Q: The target is a bacterial HTH lysR-type domain-containing protein: MKHGVRSGHQPESGIVVRSKVWLEKDGKLFMGFGRATLLERIDQLGSISAAARSMNLAYRNAWLWVEAMNRLAPVPLVEKSTGGTRGGYARLTEEGRRIVREYKEKRASVREIISR

The starting minibinder is: QEPLALSPSFEAERERAYREIYRRAKANGGRLSPEDAARLYQVLGLADEDELEEFFEELQMTPEEFFEQFFAELEAAQ

Computed backbone of the complex, before any changes:
């Protein structure tokens, strides 16, 4: 099903090269652009709720993304405090920061290669 | 890096932009004009339409569904 987010406008008649980069684990989506951005915002803001708000993402969607990533990862990517004053404190684990860095570096490298 | 906008006035302007984009998208079969796509990825803190497309593919939502869920959560918070 098409999502209609691309404008459908092509200003040039030439061939355009595009790319997408995602990480899979066990044949399932593990890390993508949106999930990596969410993790960065969690680490910056200290909560899943604030991170979701900064991305204009519904809180439930953000929570489900975190749950999906943590289930696939060999160790959790996001740590939560169970006794926090506002429903917990959240941050990335060392593995979470590593995976986000790896994803963003690979994405940037692919985009650089296809731009030349 | 995209700044994290948590001020009430910035959030109100963001909500207004979403309502305008949503209204036009509904009138256009769910498709965004080039101007609205640019406004949307800028509001989302994304760099271009490629990042916008990746964002929605990962969400598995149309822009209309995204806006409707956003508004529903906003109303529930009141």
């Amino acid at each position: 099903m098409k999502h209609g987010v691309r404008s459908g406008h092509q200003p040039e008649s030439g061939i355009v090269v595009r790319s997408k980069v995602w990480l899979e684990k066990d044949g399932k989506l593990f890390m993508g652009f949106g999930r990596a951005t969410l993790l960065e915002r969690i680490d910056q803001l200290g909560s899943i709720s604030a991170a979701a708000r900064s991305m204009n993402l519904a809180y439930r969607n953000a929570w489900l993304w975190v749950e999906a990533m943590n289930r696939l990862a060999p160790v959790p990517l996001v740590e939560k405090s169970t006794g926090g004053t506002r429903g917990g404190y959240a941050r990335l684990t060392e593995e979470g920061r590593r995976i986000v860095r790896e994803y963003k570096e690979k994405r940037a490298s692919v985009r650089e290669i296809i731009s030349r | 890096q995209e700044p994290l906008a948590l001020s009430p006035s910035f959030e109100a302007e963001r909500e207004r932009a979403y309502r305008e984009i949503y209204r036009r998208a509904k009138a256009n079969g769910g498709r965004l004009s080039p101007e609205d796509a640019a406004r949307l990825y800028q509001v989302l803190g994304l760099a271009d339409e490629d990042e916008l497309e990746e964002f929605f593919e990962e969400l598995q939502m149309t822009p209309e569904e995204f806006f409707e869920q956003f508004f529903a959560e906003l109303e529930a918070a009141q």

A: All structures and binding outcomes here are predictions, with no affinity measurements behind them.

Q: What do binder edits L6Y and F70L do?

A: They give a poorer predicted binder, with no reliable placement on the target. Originally, loop residue L6 grazes target R53, and F70 in helix 4 rests against target N56. Added bulk or the lost ring could be responsible.

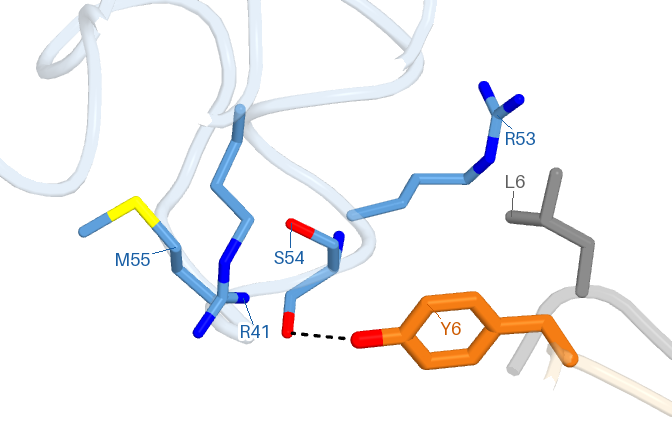
L6Y near target R41, R53, S54 and M55, with the old side chain gray, the new one orange and target residues blue. Throughout, dashed lines are the polar contacts of just the one model drawn; the discussion ignores those that don't recur across predictions.

Q: What about E11G with E49Q?

A: Predicted binding is essentially unchanged, so the starting design remains the running best. Helix 1 loses a faint contact with target R53. In helix 3, neutral Q49 gives up the salt bridge to target R6 and hydrogen bond to S7. These seem dispensable, though the binder also shifts, bringing its L44 against target M55.

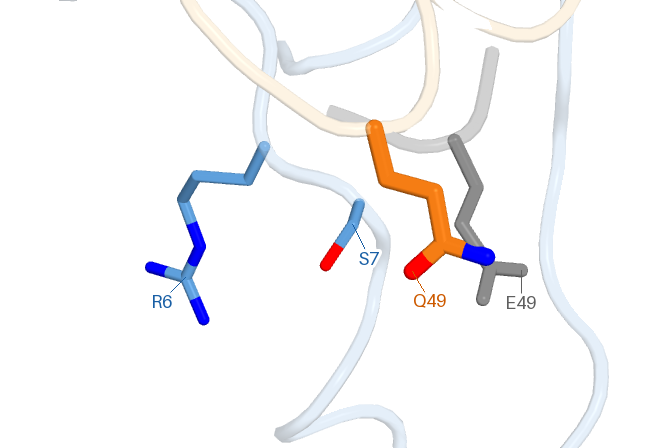
E49Q beside target R6 and S7.

Q: And V43H with F55R?

A: The pair is expected to reduce affinity, and the binding pose becomes uncertain. V43 in helix 2 has no stable target contact, but F55 in helix 3 lies against target M55. A charged arginine plausibly suits that nonpolar spot badly, though H43 may contribute.

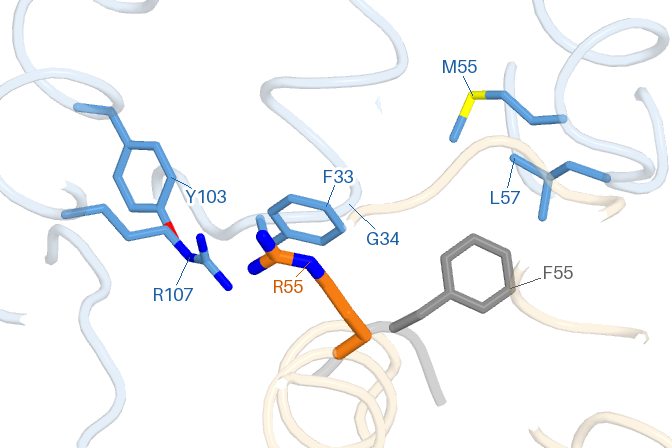
F55R, overlaid on the earlier pose, near target F33, G34, M55 and L57.

Q: How do L46F and A77E fare?

A: This candidate is a far better predicted binder and becomes the running best. Loop position 46 still meets target F33, now with an aromatic ring that may fit it better. Position 77 in helix 4 makes no lasting contact before or after. The binder shifts, gaining contact between its L44 and target M55 while loosening around target V5 and S7. Neither edit can be credited alone.

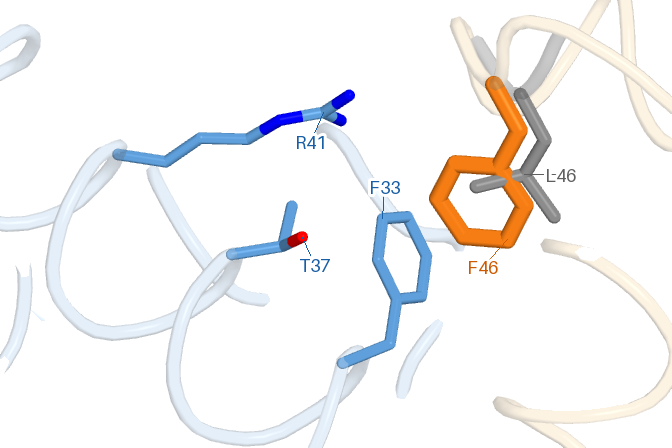
L46F near target F33, T37 and R41.

Q: Building on that, what about L44R and F55M?

A: They are computed to be strongly unfavorable. Binder L44 in helix 2 touches target M55 and hydrogen-bonds through its backbone to R41; arginine instead bonds to the target's M55 backbone. The binder's F55 ring contacts target M55 and W65, whereas methionine meets G34. Lost hydrophobic contact probably outweighs the new hydrogen bonds here and elsewhere.

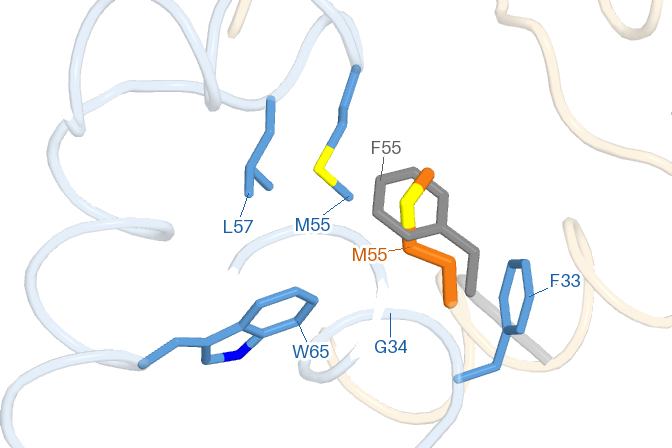
F55M among target F33, G34, M55, L57 and W65.

Q: What happens with E54P and F66G?

A: Affinity is expected to drop sharply, and no dependable pose emerges. Binder E54 in helix 3 pairs with target R107 and touches K20 and F33, while F66 in helix 4 meets target N56. Besides removing a charge and a ring, proline and glycine may destabilize these helices.

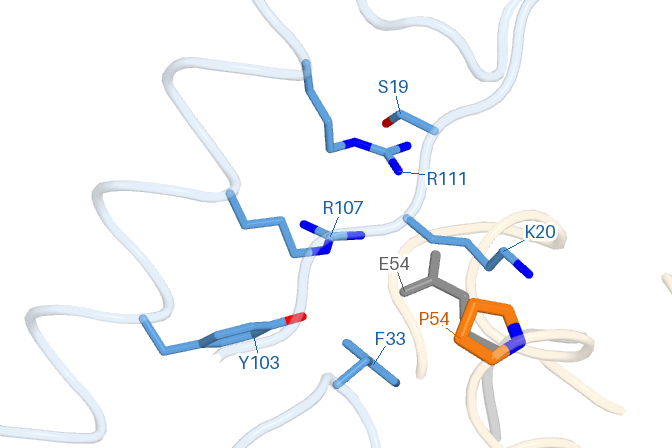
E54P near target K20, F33 and R107.

Q: And D50E with E58Y, both in helix 3?

A: The result is a much poorer predicted binder. Position 50 trades target R18 for R111 as the pose shifts. Binder E58 accepts hydrogen bonds from the backbone of target F33, G34 and R35, and pairs with R35's charge. Tyrosine keeps a hydrogen bond to R35 but loses that carboxylate network, the likelier cause.

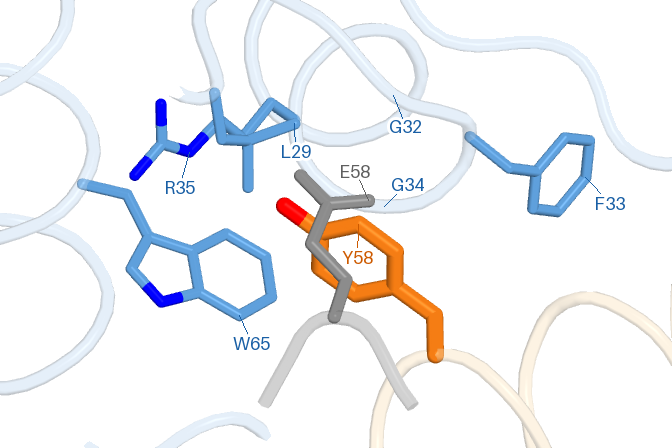
Binder E58Y beside target G32, F33, G34, R35 and W65.

Q: What do L44M and L59W do?

A: They are computed to be unfavorable. Binder M44 preserves leucine's contacts with target R41 and M55. In helix 3, W59 keeps those with target L57 and W65 and adds G34. The contacts do not explain the decline, though tryptophan may be too bulky.

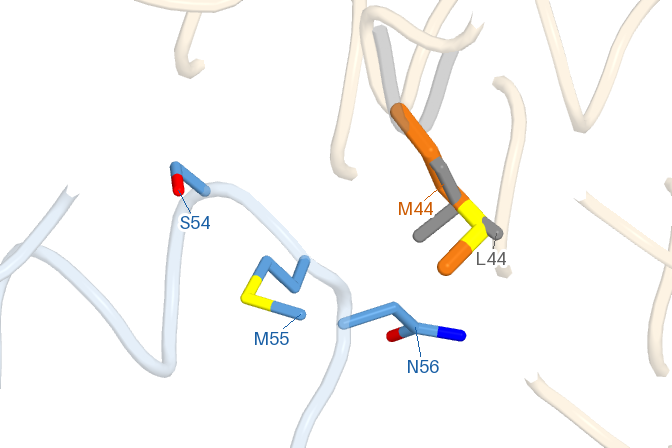
L44M near target S54, M55 and N56.

Q: How about F55L with E57K?

A: A large reduction in affinity is expected, with no trustworthy pose. Leucine removes the binder's ring from target M55 and W65. Binder E57 in helix 3 forms a salt bridge with target K20, so lysine there would probably replace attraction with repulsion.

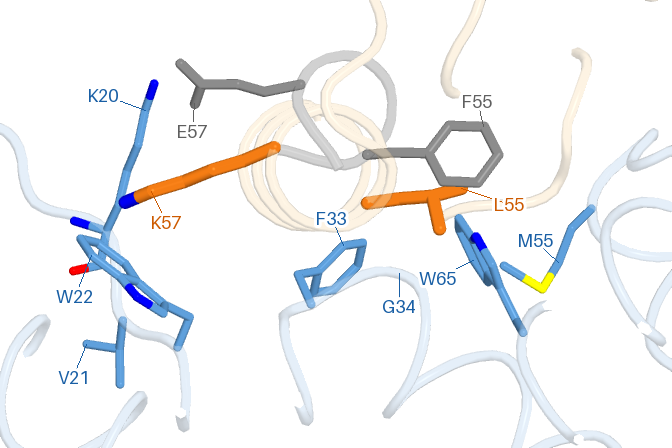
F55L and E57K, overlaid on the earlier pose, near target K20, F33, M55 and W65.

Q: And L59F with F70L?

A: This is a far poorer predicted binder. Binder F59 retains target L57 and W65 and adds G34, while L70 still reaches target N56. The contacts offer no clear cause, but both aromatic replacements for L59 accompany a decline, hinting at limited room.

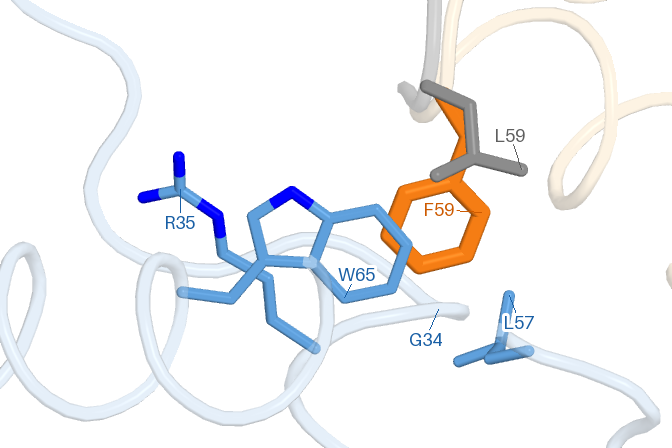
L59F among target G34, R35, L57 and W65.

Q: What follows from E54G and E57L?

A: The pair is computed to be highly unfavorable. Binder G54 loses target R107 and F33 and only brushes K20. Binder L57 still touches target K20 but cannot pair with its charge. Binder E53 picks up that salt bridge, apparently without making up for the lost acids.

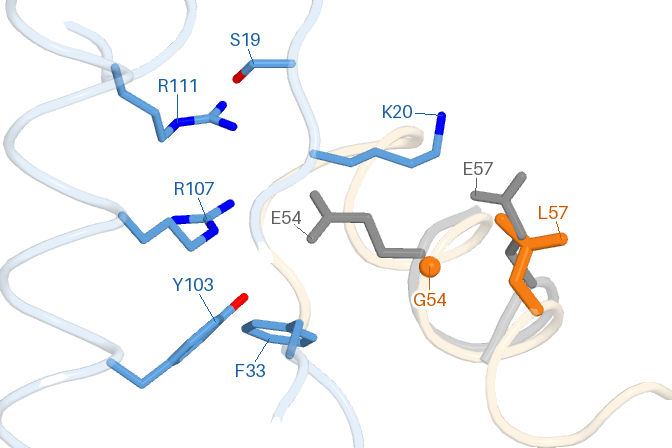
E54G and E57L near target K20, F33 and R107.

Q: What about E54Y with F70L?

A: They are expected to reduce affinity greatly, leaving the pose unresolved. Tyrosine cannot reproduce the binder's salt bridge to target R107, and leucine removes a ring beside target N56. Every candidate containing F70L declines, but it never appears alone.

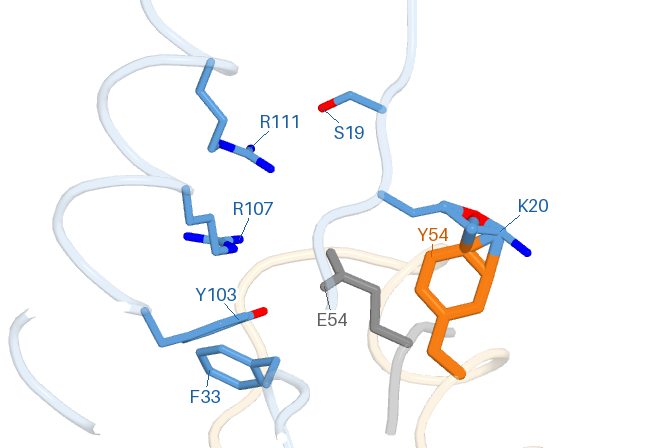
E54Y near target K20, F33 and R107.

Q: And E11D with F66W?

A: They are computed to be roughly neutral, so the running best stands. The shorter D11 loses the salt bridge that binder E11 now makes with target R53. Binder W66 stays against target N56 and adds a hydrogen bond to its backbone. The changes may cancel, or both may matter little.

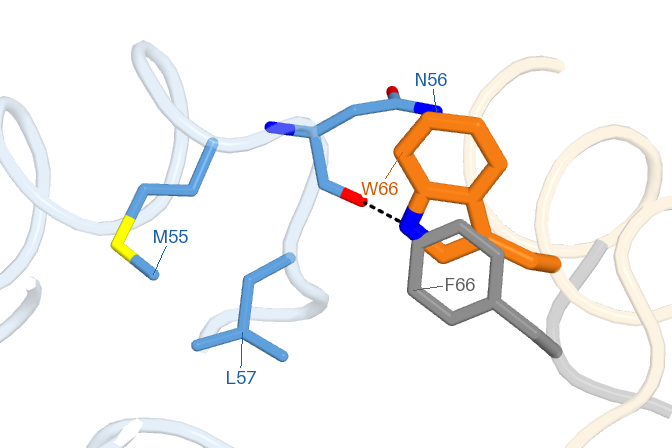
F66W beside target M55, N56 and L57.

Q: How do V43H and L44E fare in helix 2?

A: Predicted binding is much poorer, and the binder has no convincing placement. V43 has no regular target partner, while glutamate puts a charge where binder L44 meets target M55. As with arginine, that may spoil a hydrophobic contact, although V43H also appears in an earlier decline.

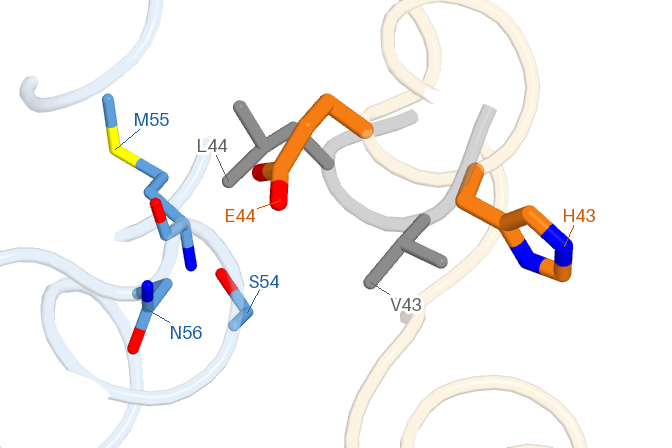
L44E and V43H near target S54, M55 and N56.

Q: What do F10G and E54D do?

A: They are expected to enhance affinity, giving a new running best. Position 10 in helix 1 has no persistent target contact either way. Binder D54 loses contact with target K20 and F33 but, unlike proline, glycine or tyrosine, is acidic and keeps the R107 salt bridge. That suggests charge matters here, without explaining the gain.

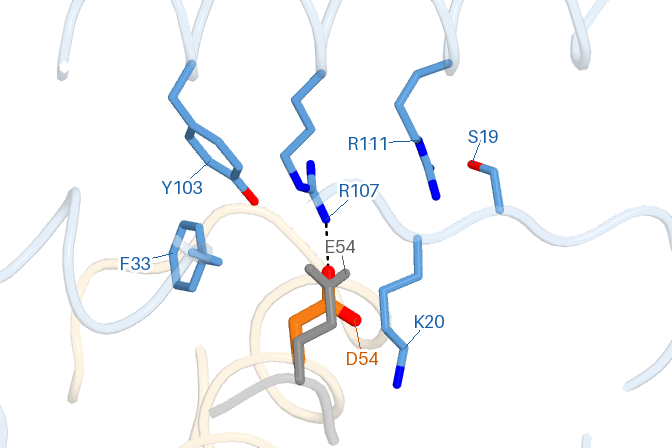
E54D near target K20, F33 and R107.

Q: And adding E49L and F67L?

A: The candidate is a better predicted binder, and both edits are kept. Binder L49 exchanges a salt bridge with target R6 for light contact with V5, R6 and S7, again suggesting that this charge is dispensable. Position 67 in helix 4 loses its faint contact with target N56. Meanwhile, binder F66 and Q69 gain backbone-involving hydrogen bonds with N56, and F55 meets target G34, so subtle repositioning may be what helps.

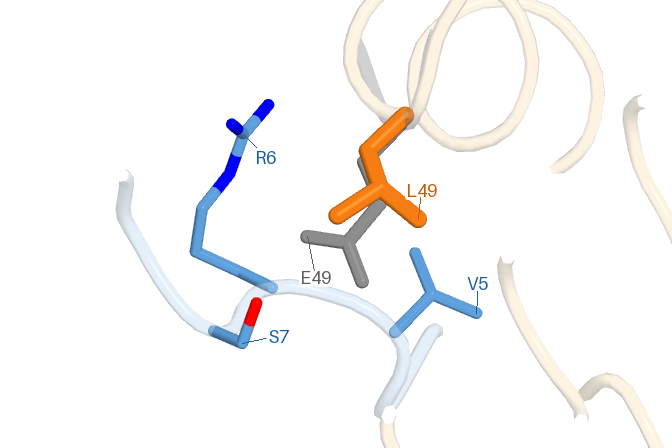
E49L beside target V5, R6 and S7.

Q: Which design is best overall?

A: That last candidate, a far better predicted binder than the start, with a confidently modelled interface. It carries F10G, L46F, E49L, E54D, F67L and A77E: QEPLALSPSGEAERERAYREIYRRAKANGGRLSPEDAARLYQVLGFADLDELEDFFEELQMTPEEFLEQFFAELEAEQ

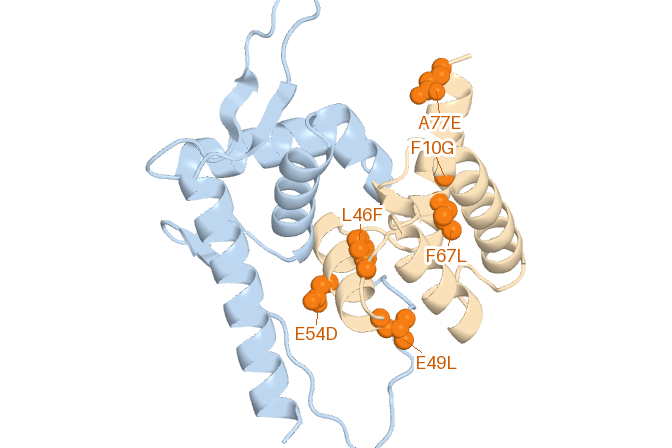
The final complex, with the target pale blue, the binder pale orange and side chains that differ from the start as orange spheres.

Q: What does this target want from a binder?

A: The edits all come in pairs, so single-position preferences are inferences. The predictions favor acids in and just before helix 3: binder D48, D50, E51, E53, D54 and E57 meet target R6, R18, K20, R107 and R111. Binder E58 appears to anchor the target's F33 to R35 backbone.

They also favor hydrophobic side chains alongside those charges: binder L44 against target M55, F46 against F33, F55 against M55 and W65, and L59 against L57 and W65. Aromatic rings at binder positions 66 and 70 suit target N56, while position 49 needs no charge.

On the binder, the predictions argue against removing the acids at 54, 57 or 58, placing charge at 44 or 55, losing the rings at 55, 66 or 70, enlarging L59, and putting proline or glycine in the contact-making stretches of helices 3 and 4.